Substitutions in a minibinder against a Kurthia oxidase family protein

The target was a pyridoxamine 5'-phosphate oxidase family protein from Kurthia.

Target sequence: MDSKLQALEILKKQPYGVMGTVDGDKPYARIMTFIHDEDLTLYTIAPVHSNILKHVKHNPFTHILYGYEDHEDDVFLEIEGQVEQAEDTEKAMAVLQNYDRIHRNSFNEQHHVLLKIKPIRMRIMHTTRNEPLEVIIH

Starting binder sequence: MKVYVLSDFDGDGSKRFDSFEKALEEAKKMVEEYSKNPNYKVKGDILTDSDGNPMAFILVFEKDPKTGKFSPPKVAGHMFSSPEKVEELEKKQ

Co-folded model of the target and the binder:
């Protein structure tokens, strides 16, 4: 199976992942809600005064663990990406809809920003295997 | 140098530790607290929402000795995995 198609199948399994950012010497991580497009670009939302926005302003790189579950023979994505702010009302609404579906509550922040994560590197990882598959991006 | 980060679901409360064992100890306290809320449950050693979606992870970040920076950050493991499983995932990276 094409590595890009395998990555898209993993992204379709669930609308969330763990997103890592750094503030100088302090690494941070949190679970975020995402959408993706066909070229493996991811989108999420964050409150305007959030630590994520402060972190990506000074270090725009992120590392996302997507689809990790404690299941034997499961696969997940390790995603290295570069974050930028974006404006796209339809994509922002799609992220909010995924958030509402997961948490059965509306996103509580009155002001939020759409973040676009352009993939730099993506690998398909296995919980029981030791050879990751490099995803061909494009 | 490795830093172990216990993720949370809002990003403001991330905690940093110099060992997996310390991060795991704190993660177990988090599981105990959140399991009192009926909107969360424990599946094996993983804190989840009511639909089984994972809510927290322990991640590993390694500082580049040449630059002194954590960029790009590296991640490993999930909350409540044994130290052996975290080490295994780190070797795959």
């Amino acid at each position: 199976m094409d590595s890009k198609l395998q990555a898209l199948e993993i992204l379709k399994k669930q609308p969330y992942g763990v997103m890592g950012t750094v503030d100088g010497d302090k690494p941070y991580a949190r679970i975020m809600t995402f959408i993706h497009d066909e070229d493996l670009t991811l989108y999420t939302i964050a409150p305007v005064h959030s630590n994520i926005l402060k972190h990506v302003k000074h270090n725009p790189f992120t590392h996302i663990l997507y689809g990790y579950e404690d299941h034997e023979d499961d696969v997940f994505l390790e995603i290295e990406g570069q974050v930028e702010q974006a404006e796209d009302t339809e994509k922002a609404m799609a992220v909010l809809q995924n958030y509402d579906r997961i948490h059965r509550n509306s996103f509580n922040e009155q002001h939020h920003v759409l973040l676009k994560i352009k993939p730099i590197r993506m690998r398909i990882m296995h919980t029981t295997r030791n050879e990751p598959l490099e995803v061909i991006i494009h | 140098m490795k830093v172990y980060v216990l993720s949370d679901f809002d990003g403001d409360g991330s905690k940093r530790f110099d060992s997996f064992e310390k991060a795991l100890e704190e993660a177990k306290k988090m599981v105990e607290e959140y399991s009192k809320n009926p909107n969360y449950k424990v599946k094996g050693d993983i804190l989840t929402d009511s639909d089984g979606n994972p809510m927290a992870f322990i991640l590993v970040f390694e500082k580049d000795p040449k630059t002194g920076k954590f960029s790009p950050p590296k991640v490993a493991g999930h909350m409540f995995s044994s130290p052996e499983k975290v080490e295994e995932l780190e070797k795959k990276q």

All structures and effects on binding were computed, not measured, and may be mistaken.

1. The first variant combined p.Arg16Tyr and p.Leu59Val. Binder Arg16 had lain against target Lys26, Pro27 and Tyr28, hydrogen-bonding to the Pro27 backbone, while Leu59 met target Val18. The pair was expected to reduce affinity, so the starting design remained the parent. No reliable complex emerged, and either substitution could have been responsible.

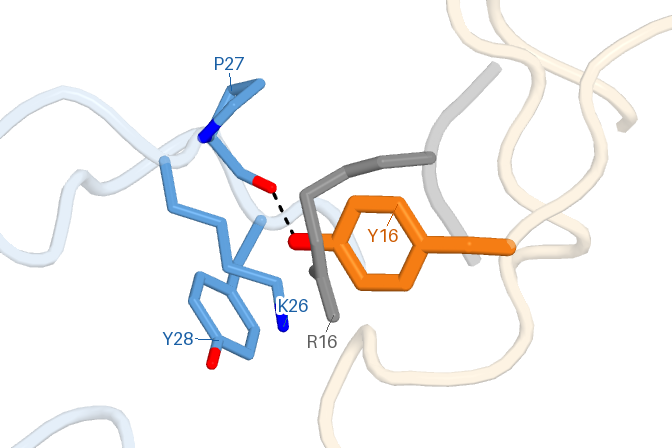
Substitution p.Arg16Tyr beside target Lys26, Pro27 and Tyr28, with the old side chain gray, the new one orange and target residues blue. In every panel, a dashed line is a polar contact in that particular model; only those that persist from model to model count as bonds in the text.

2. Next, p.Leu59Phe enlarged the strand residue touching target Val18, and p.Glu88Lys reversed a helix charge that had no steady partner on the target. By the model, this variant was less likely to bind. Its placement was uncertain; the ring may have fitted poorly, but was not tested alone.

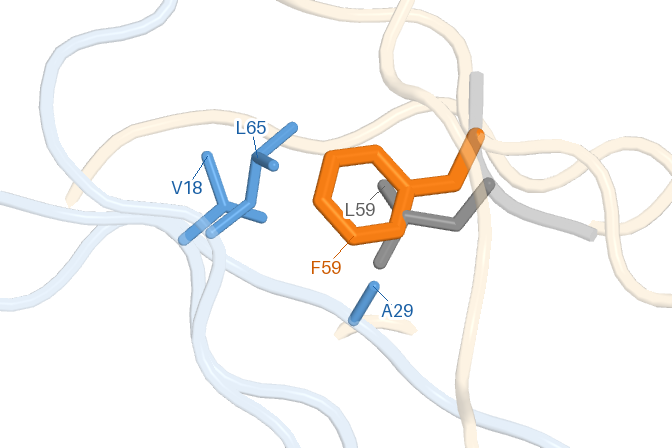
Substitution p.Leu59Phe near target Val18, Ala29 and Leu65.

3. Substitutions p.Met79Lys and p.Glu90Lys replaced a loop and a helix residue, neither in steady contact with the target. Together they were expected to enhance affinity greatly, and the variant became the parent. Lys79 hydrogen-bonded to the backbone of target Asp70, whose salt bridge with binder Lys85 disappeared. A positive charge plausibly suited this acidic loop, although Lys90, still without steady contacts, may also have contributed.

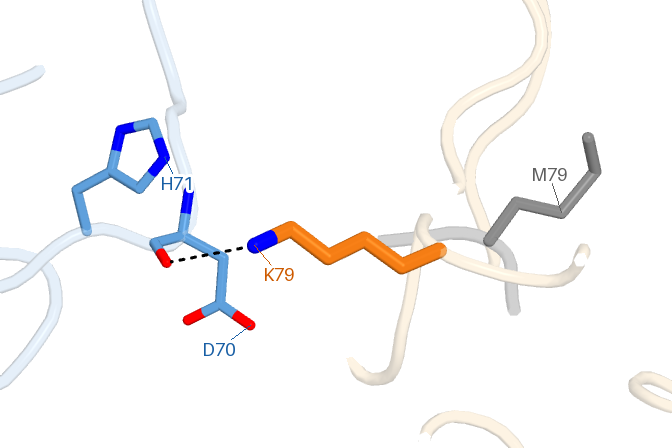
Substitution p.Met79Lys near target Asp70 and His71, with the old binder superimposed on the new pose.

4. In p.Pro73Leu, a loop proline resting against target His63 was exchanged. The model made binding much less likely. Leu73 formed a backbone hydrogen bond to His63, but the binder shifted, gaining some contacts while its Val75 and His78 left target Tyr68. Proline's rigidity may have held this loop in register.

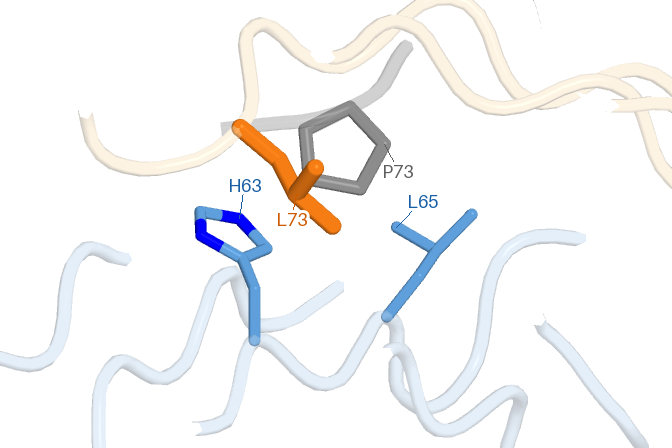
Substitution p.Pro73Leu beside target His63 and Leu65.

5. This variant paired p.Asn53Met with p.Met55Val. Binder Asn53 had touched target Tyr16, and Met55 had grazed target Ile31 and His103. Affinity was expected to rise, and both were carried forward. Met53 reached Ile31 as well as Tyr16, Val55 only brushed Ile31, and binder Ser50 gained a hydrogen bond to target Asp100. A flexible, nonpolar side chain probably suited this hydrophobic patch, though the two effects were not separated.

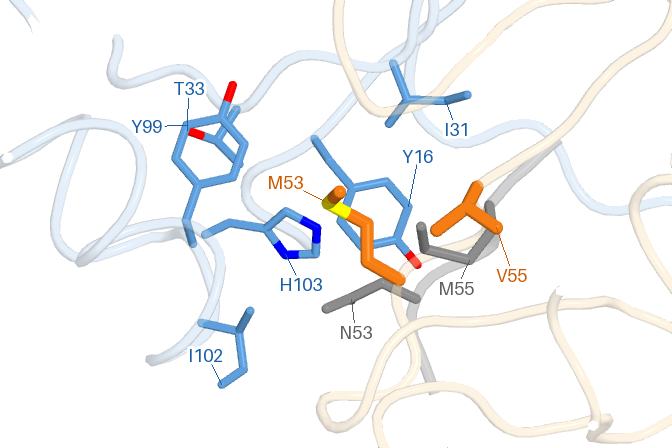
Substitutions p.Asn53Met and p.Met55Val near target Tyr16, Ile31, Tyr99 and His103.

6. Two loop residues were altered by p.Ser14Tyr and p.His78Val. Binder Ser14 had lightly touched target Tyr28 and Ala29, and His78 had leaned on target Tyr68. A large reduction in affinity was expected. The model could not place the binder reliably, so crowding at position 14 and loss of the histidine contact both remained possible causes.

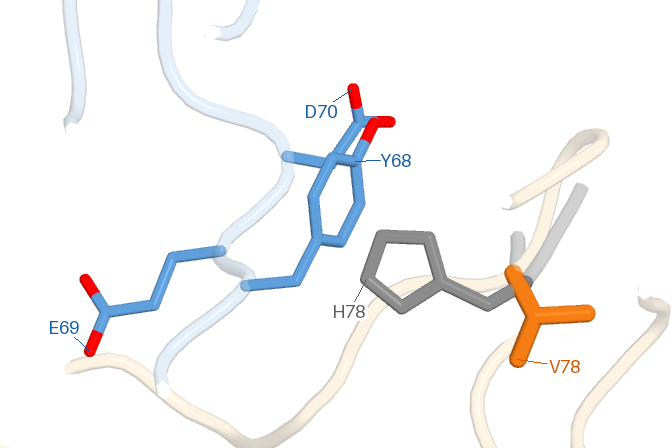
Substitution p.His78Val beside target Tyr68, Glu69 and Asp70.

7. Substitutions p.Asp8Tyr and p.Gly11Leu added bulk to one loop. Both original residues had skimmed target Ala29 and Arg30, and Asp8 also Ile31. The variant was far less likely to bind, by the model. Tyr8 remained peripheral, Leu11 reached target Arg30, Met32, Pro47 and Phe107, and binder Leu59 lost target Ala29. The added contacts may not have compensated for a strained loop.

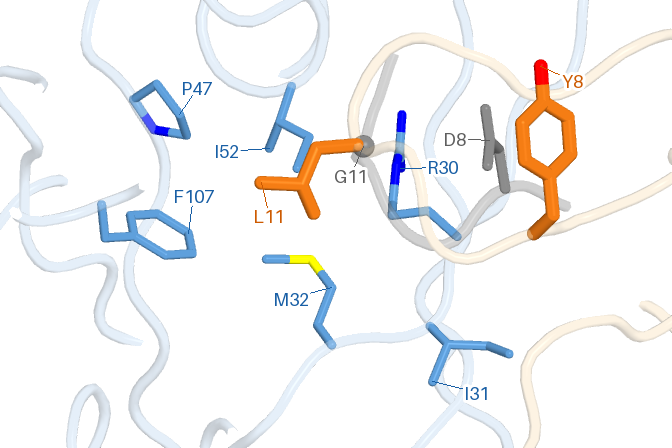
Substitutions p.Asp8Tyr and p.Gly11Leu near target Arg30, Ile31, Met32, Pro47 and Phe107.

8. With p.Asp49Glu, a binder residue touching target His103, close to the like-charged Asp100, grew by one methylene. This was expected to reduce affinity sharply. Glu49 scarcely reached His103, and binder Ser50 and Asp51 lost their contacts with target Asp100. Since the charge was unchanged, the extra length probably unsettled the loop.

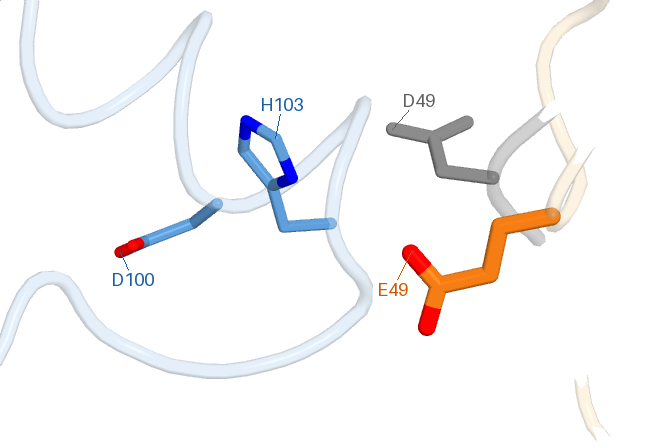
Substitution p.Asp49Glu beside target Asp100 and His103.

9. Here p.Arg16Val accompanied p.Asn39Asp. The arginine had spanned target Lys26 to Tyr28, and the asparagine had touched target Ile102. Binding became much less likely in the model, which found no dependable arrangement. Valine lacks arginine's reach, and a charge beside isoleucine may be costly, but neither explanation was isolated.

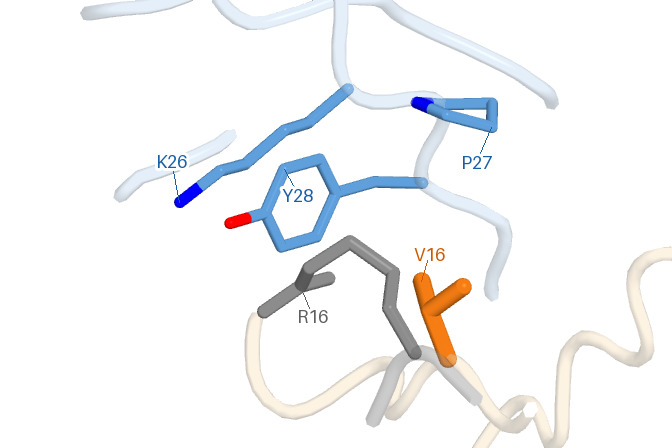
Substitution p.Arg16Val beside target Lys26, Pro27 and Tyr28.

10. Substitution p.Ser7Ala removed the hydroxyl from a strand residue lying against target Ala29. It was expected to enhance affinity and entered the parent. Ala7 contacted both Ala29 and Arg30 of the target, and binder Lys79 settled against target Asp70. A methyl group probably suited this close approach better than a hydroxyl needing a partner.

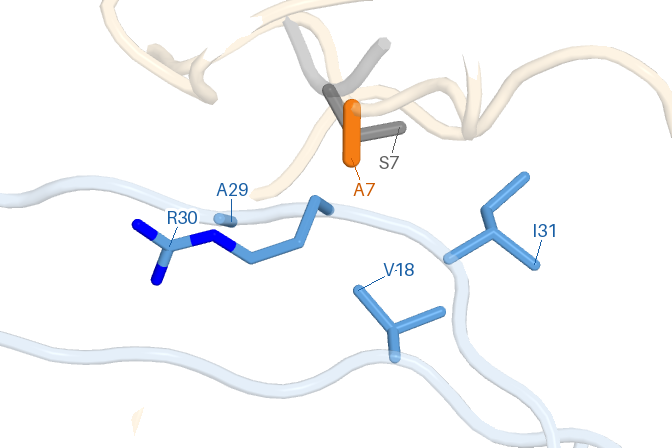
Substitution p.Ser7Ala near target Val18, Ala29, Arg30 and Ile31.

11. Both p.Val5Ala and p.Arg16Lys shortened side chains. Binder Val5 had covered target Pro27 to Ala29, and Arg16 had held its backbone hydrogen bond despite the nearby positive charge of target Lys26. Expected affinity fell steeply. Ala5 made no steady contact, Lys16 only grazed Pro27 and Tyr28, and the salt bridge from binder Lys63 to target Asp25 disappeared. Together, the smaller residues apparently left this strand poorly covered.

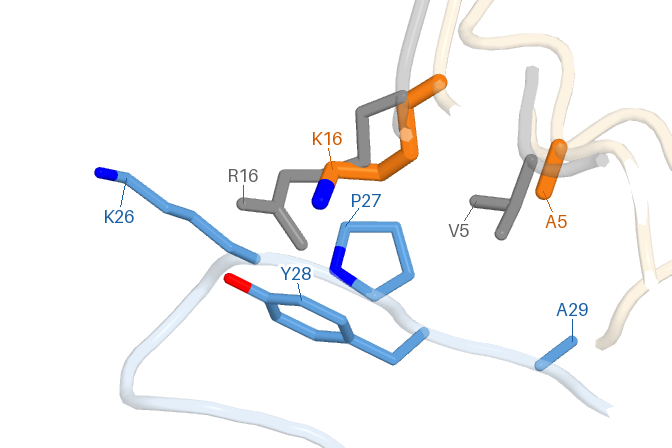
Substitutions p.Val5Ala and p.Arg16Lys along target Lys26 to Ala29.

12. In p.Ala7Tyr, an aromatic ring replaced the methyl group facing target Ala29 and Arg30. By the model, the variant was much less likely to bind. No trustworthy pose was obtained, suggesting that a site accommodating serine and alanine had no room for tyrosine.

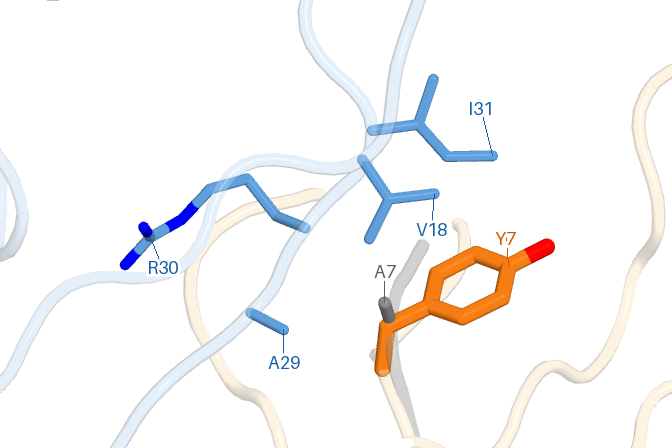
Substitution p.Ala7Tyr near target Val18, Ala29, Arg30 and Ile31.

13. Substitutions p.Ile46Gln and p.Phe70Leu affected two binder strands. Ile46 had no steady target contact, whereas Phe70 met target Val22, Asp25 and Pro27. The model judged binding more likely, making this the new parent. Leu70 kept those partners, binder Lys63 gained a hydrogen bond to the target Asp25 backbone, and binder His78 gained one to target Asp70. The smaller leucine may have allowed a closer fit, but an indirect effect of Gln46 could not be excluded.

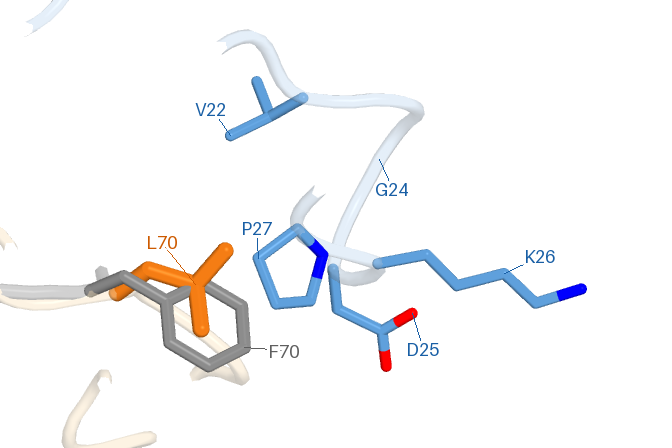
Substitution p.Phe70Leu beside target Val22, Asp25 and Pro27.

14. The pair p.Arg16Phe and p.His78Val replaced two hydrogen-bonding residues, which had engaged target Lys26 to Tyr28 and target Tyr68 and Asp70, respectively. It was expected to reduce affinity substantially. The complex was too uncertain to interpret, although neither new side chain could have supplied a hydrogen bond.

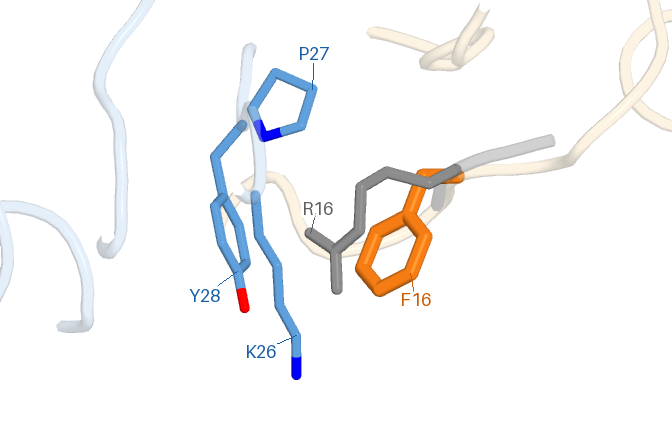
Substitution p.Arg16Phe beside target Lys26, Pro27 and Tyr28.

15. Substitution p.Asp51Asn neutralized a binder residue adjoining target Asp100. Expected affinity was essentially unchanged, and the parent was retained. The asparagine kept that contact and hydrogen-bonded to the target Asn98 backbone. Binder Asn39 also bonded to Asp100, but binder His78 lost its bond to target Asp70, so gains and losses may have cancelled.

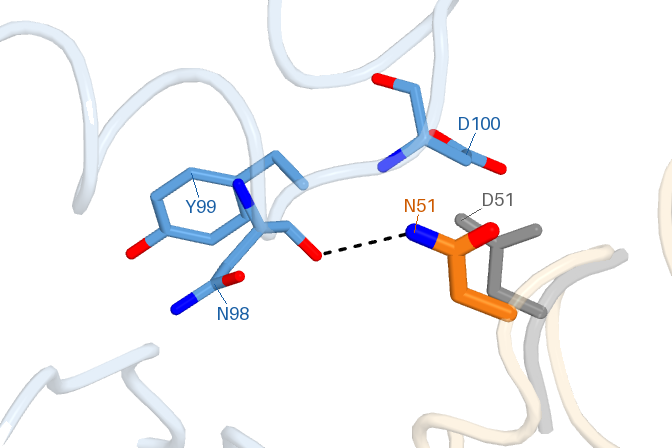
Substitution p.Asp51Asn beside target Asn98, Tyr99 and Asp100.

16. This variant joined p.Ala7Tyr, facing target Ala29 and Arg30, to p.Pro72Glu, where proline had touched target His63. The model rated it far less likely to bind and gave no credible pose. Tyrosine alone had done likewise in variant 12, so little could be inferred about Glu72.

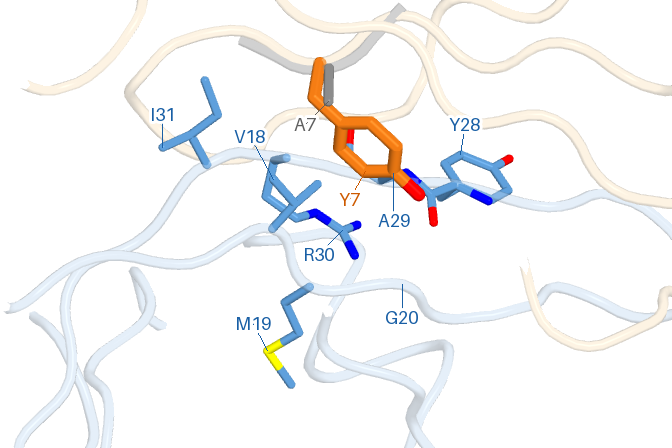
Substitution p.Ala7Tyr near target Val18 and Tyr28 to Ile31, with the variant superimposed on the earlier design's pose.

17. By itself, p.Arg16Gly removed the side chain lying along target Lys26 to Tyr28. A reduction in affinity was expected. Gly16 made only slight contact with Pro27, and binder Gly13 lost its backbone hydrogen bond with target Ala29. Arginine therefore seemed to support the neighboring loop as well as making its own contacts.

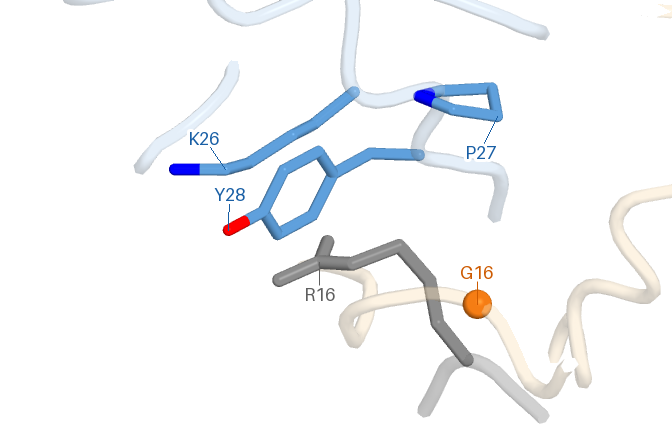
Substitution p.Arg16Gly beside target Lys26, Pro27 and Tyr28.

18. Substitution p.Pro54Leu replaced a loop proline set against target Tyr16. Binding was much less likely, according to the model. Leu54 left Tyr16 and merely brushed target Ile31. Despite new contacts from binder Phe9 and Asp10, binder Asp49 lost target Asp100 and His103. The proline ring probably both shaped the loop and complemented the tyrosine.

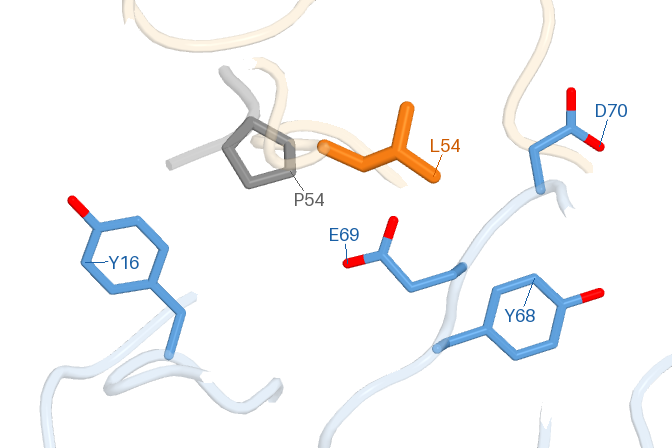
Substitution p.Pro54Leu near target Tyr16, Tyr68 and Asp70.

19. Substitution p.Val5Ile enlarged the residue covering target Pro27 to Ala29, while p.Lys63Tyr replaced the salt-bridge partner of target Asp25. The combination was expected to reduce affinity. Ile5 preserved valine's contacts, but Tyr63 made no steady ones, and binder Leu70 left target Val22. The missing charge pair was the likelier cause, though it was not isolated.

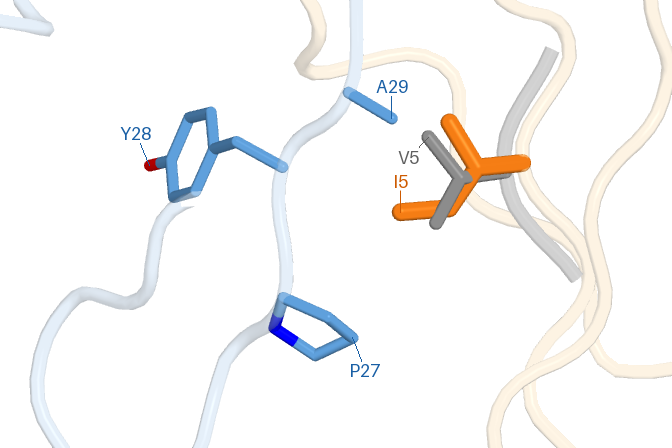
Substitution p.Val5Ile beside target Pro27, Tyr28 and Ala29.

The best design was variant 13, which the model placed confidently and rated far more likely to bind than the starting design. It carried p.Ser7Ala, p.Ile46Gln, p.Asn53Met, p.Met55Val, p.Phe70Leu, p.Met79Lys and p.Glu90Lys.

Final binder sequence: MKVYVLADFDGDGSKRFDSFEKALEEAKKMVEEYSKNPNYKVKGDQLTDSDGMPVAFILVFEKDPKTGKLSPPKVAGHKFSSPEKVEELKKKQ

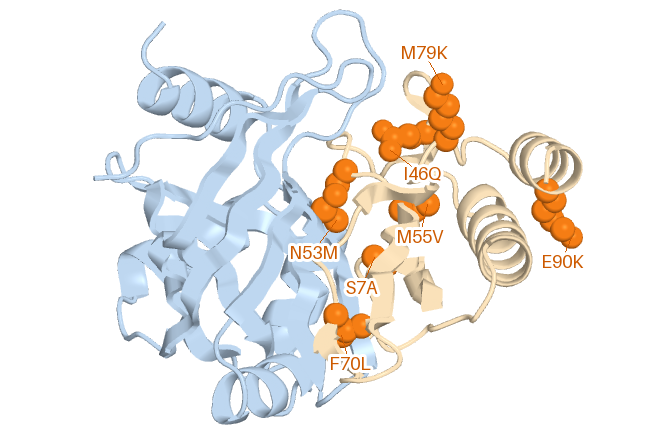
The final complex, with the target pale blue, the binder pale orange and side chains differing from the start shown as orange spheres.

The predictions favored a close fit along target Pro27 to Ile31, with valine at binder position 5, a small nonpolar residue at 7, arginine at 16 and backbone hydrogen bonds from the intervening loop. Hydrophobic binder residues carried the adjoining surface: Met53 and Pro54 against target Tyr16, Phe57 and Leu59 against target Val18, and Leu70 against target Val22 and Pro27. At the acidic target loops, the favored design placed Lys63 by Asp25, and His78 and Lys79 by Asp70, although these preferences rested on paired substitutions. Near target Asp100 and His103, binder position 49 favored aspartate over glutamate, while 51 accepted aspartate or asparagine. The predictions argued against bulk at binder position 7 or in the following loop, replacing Arg16, and exchanging Pro54 or Pro73 for leucine.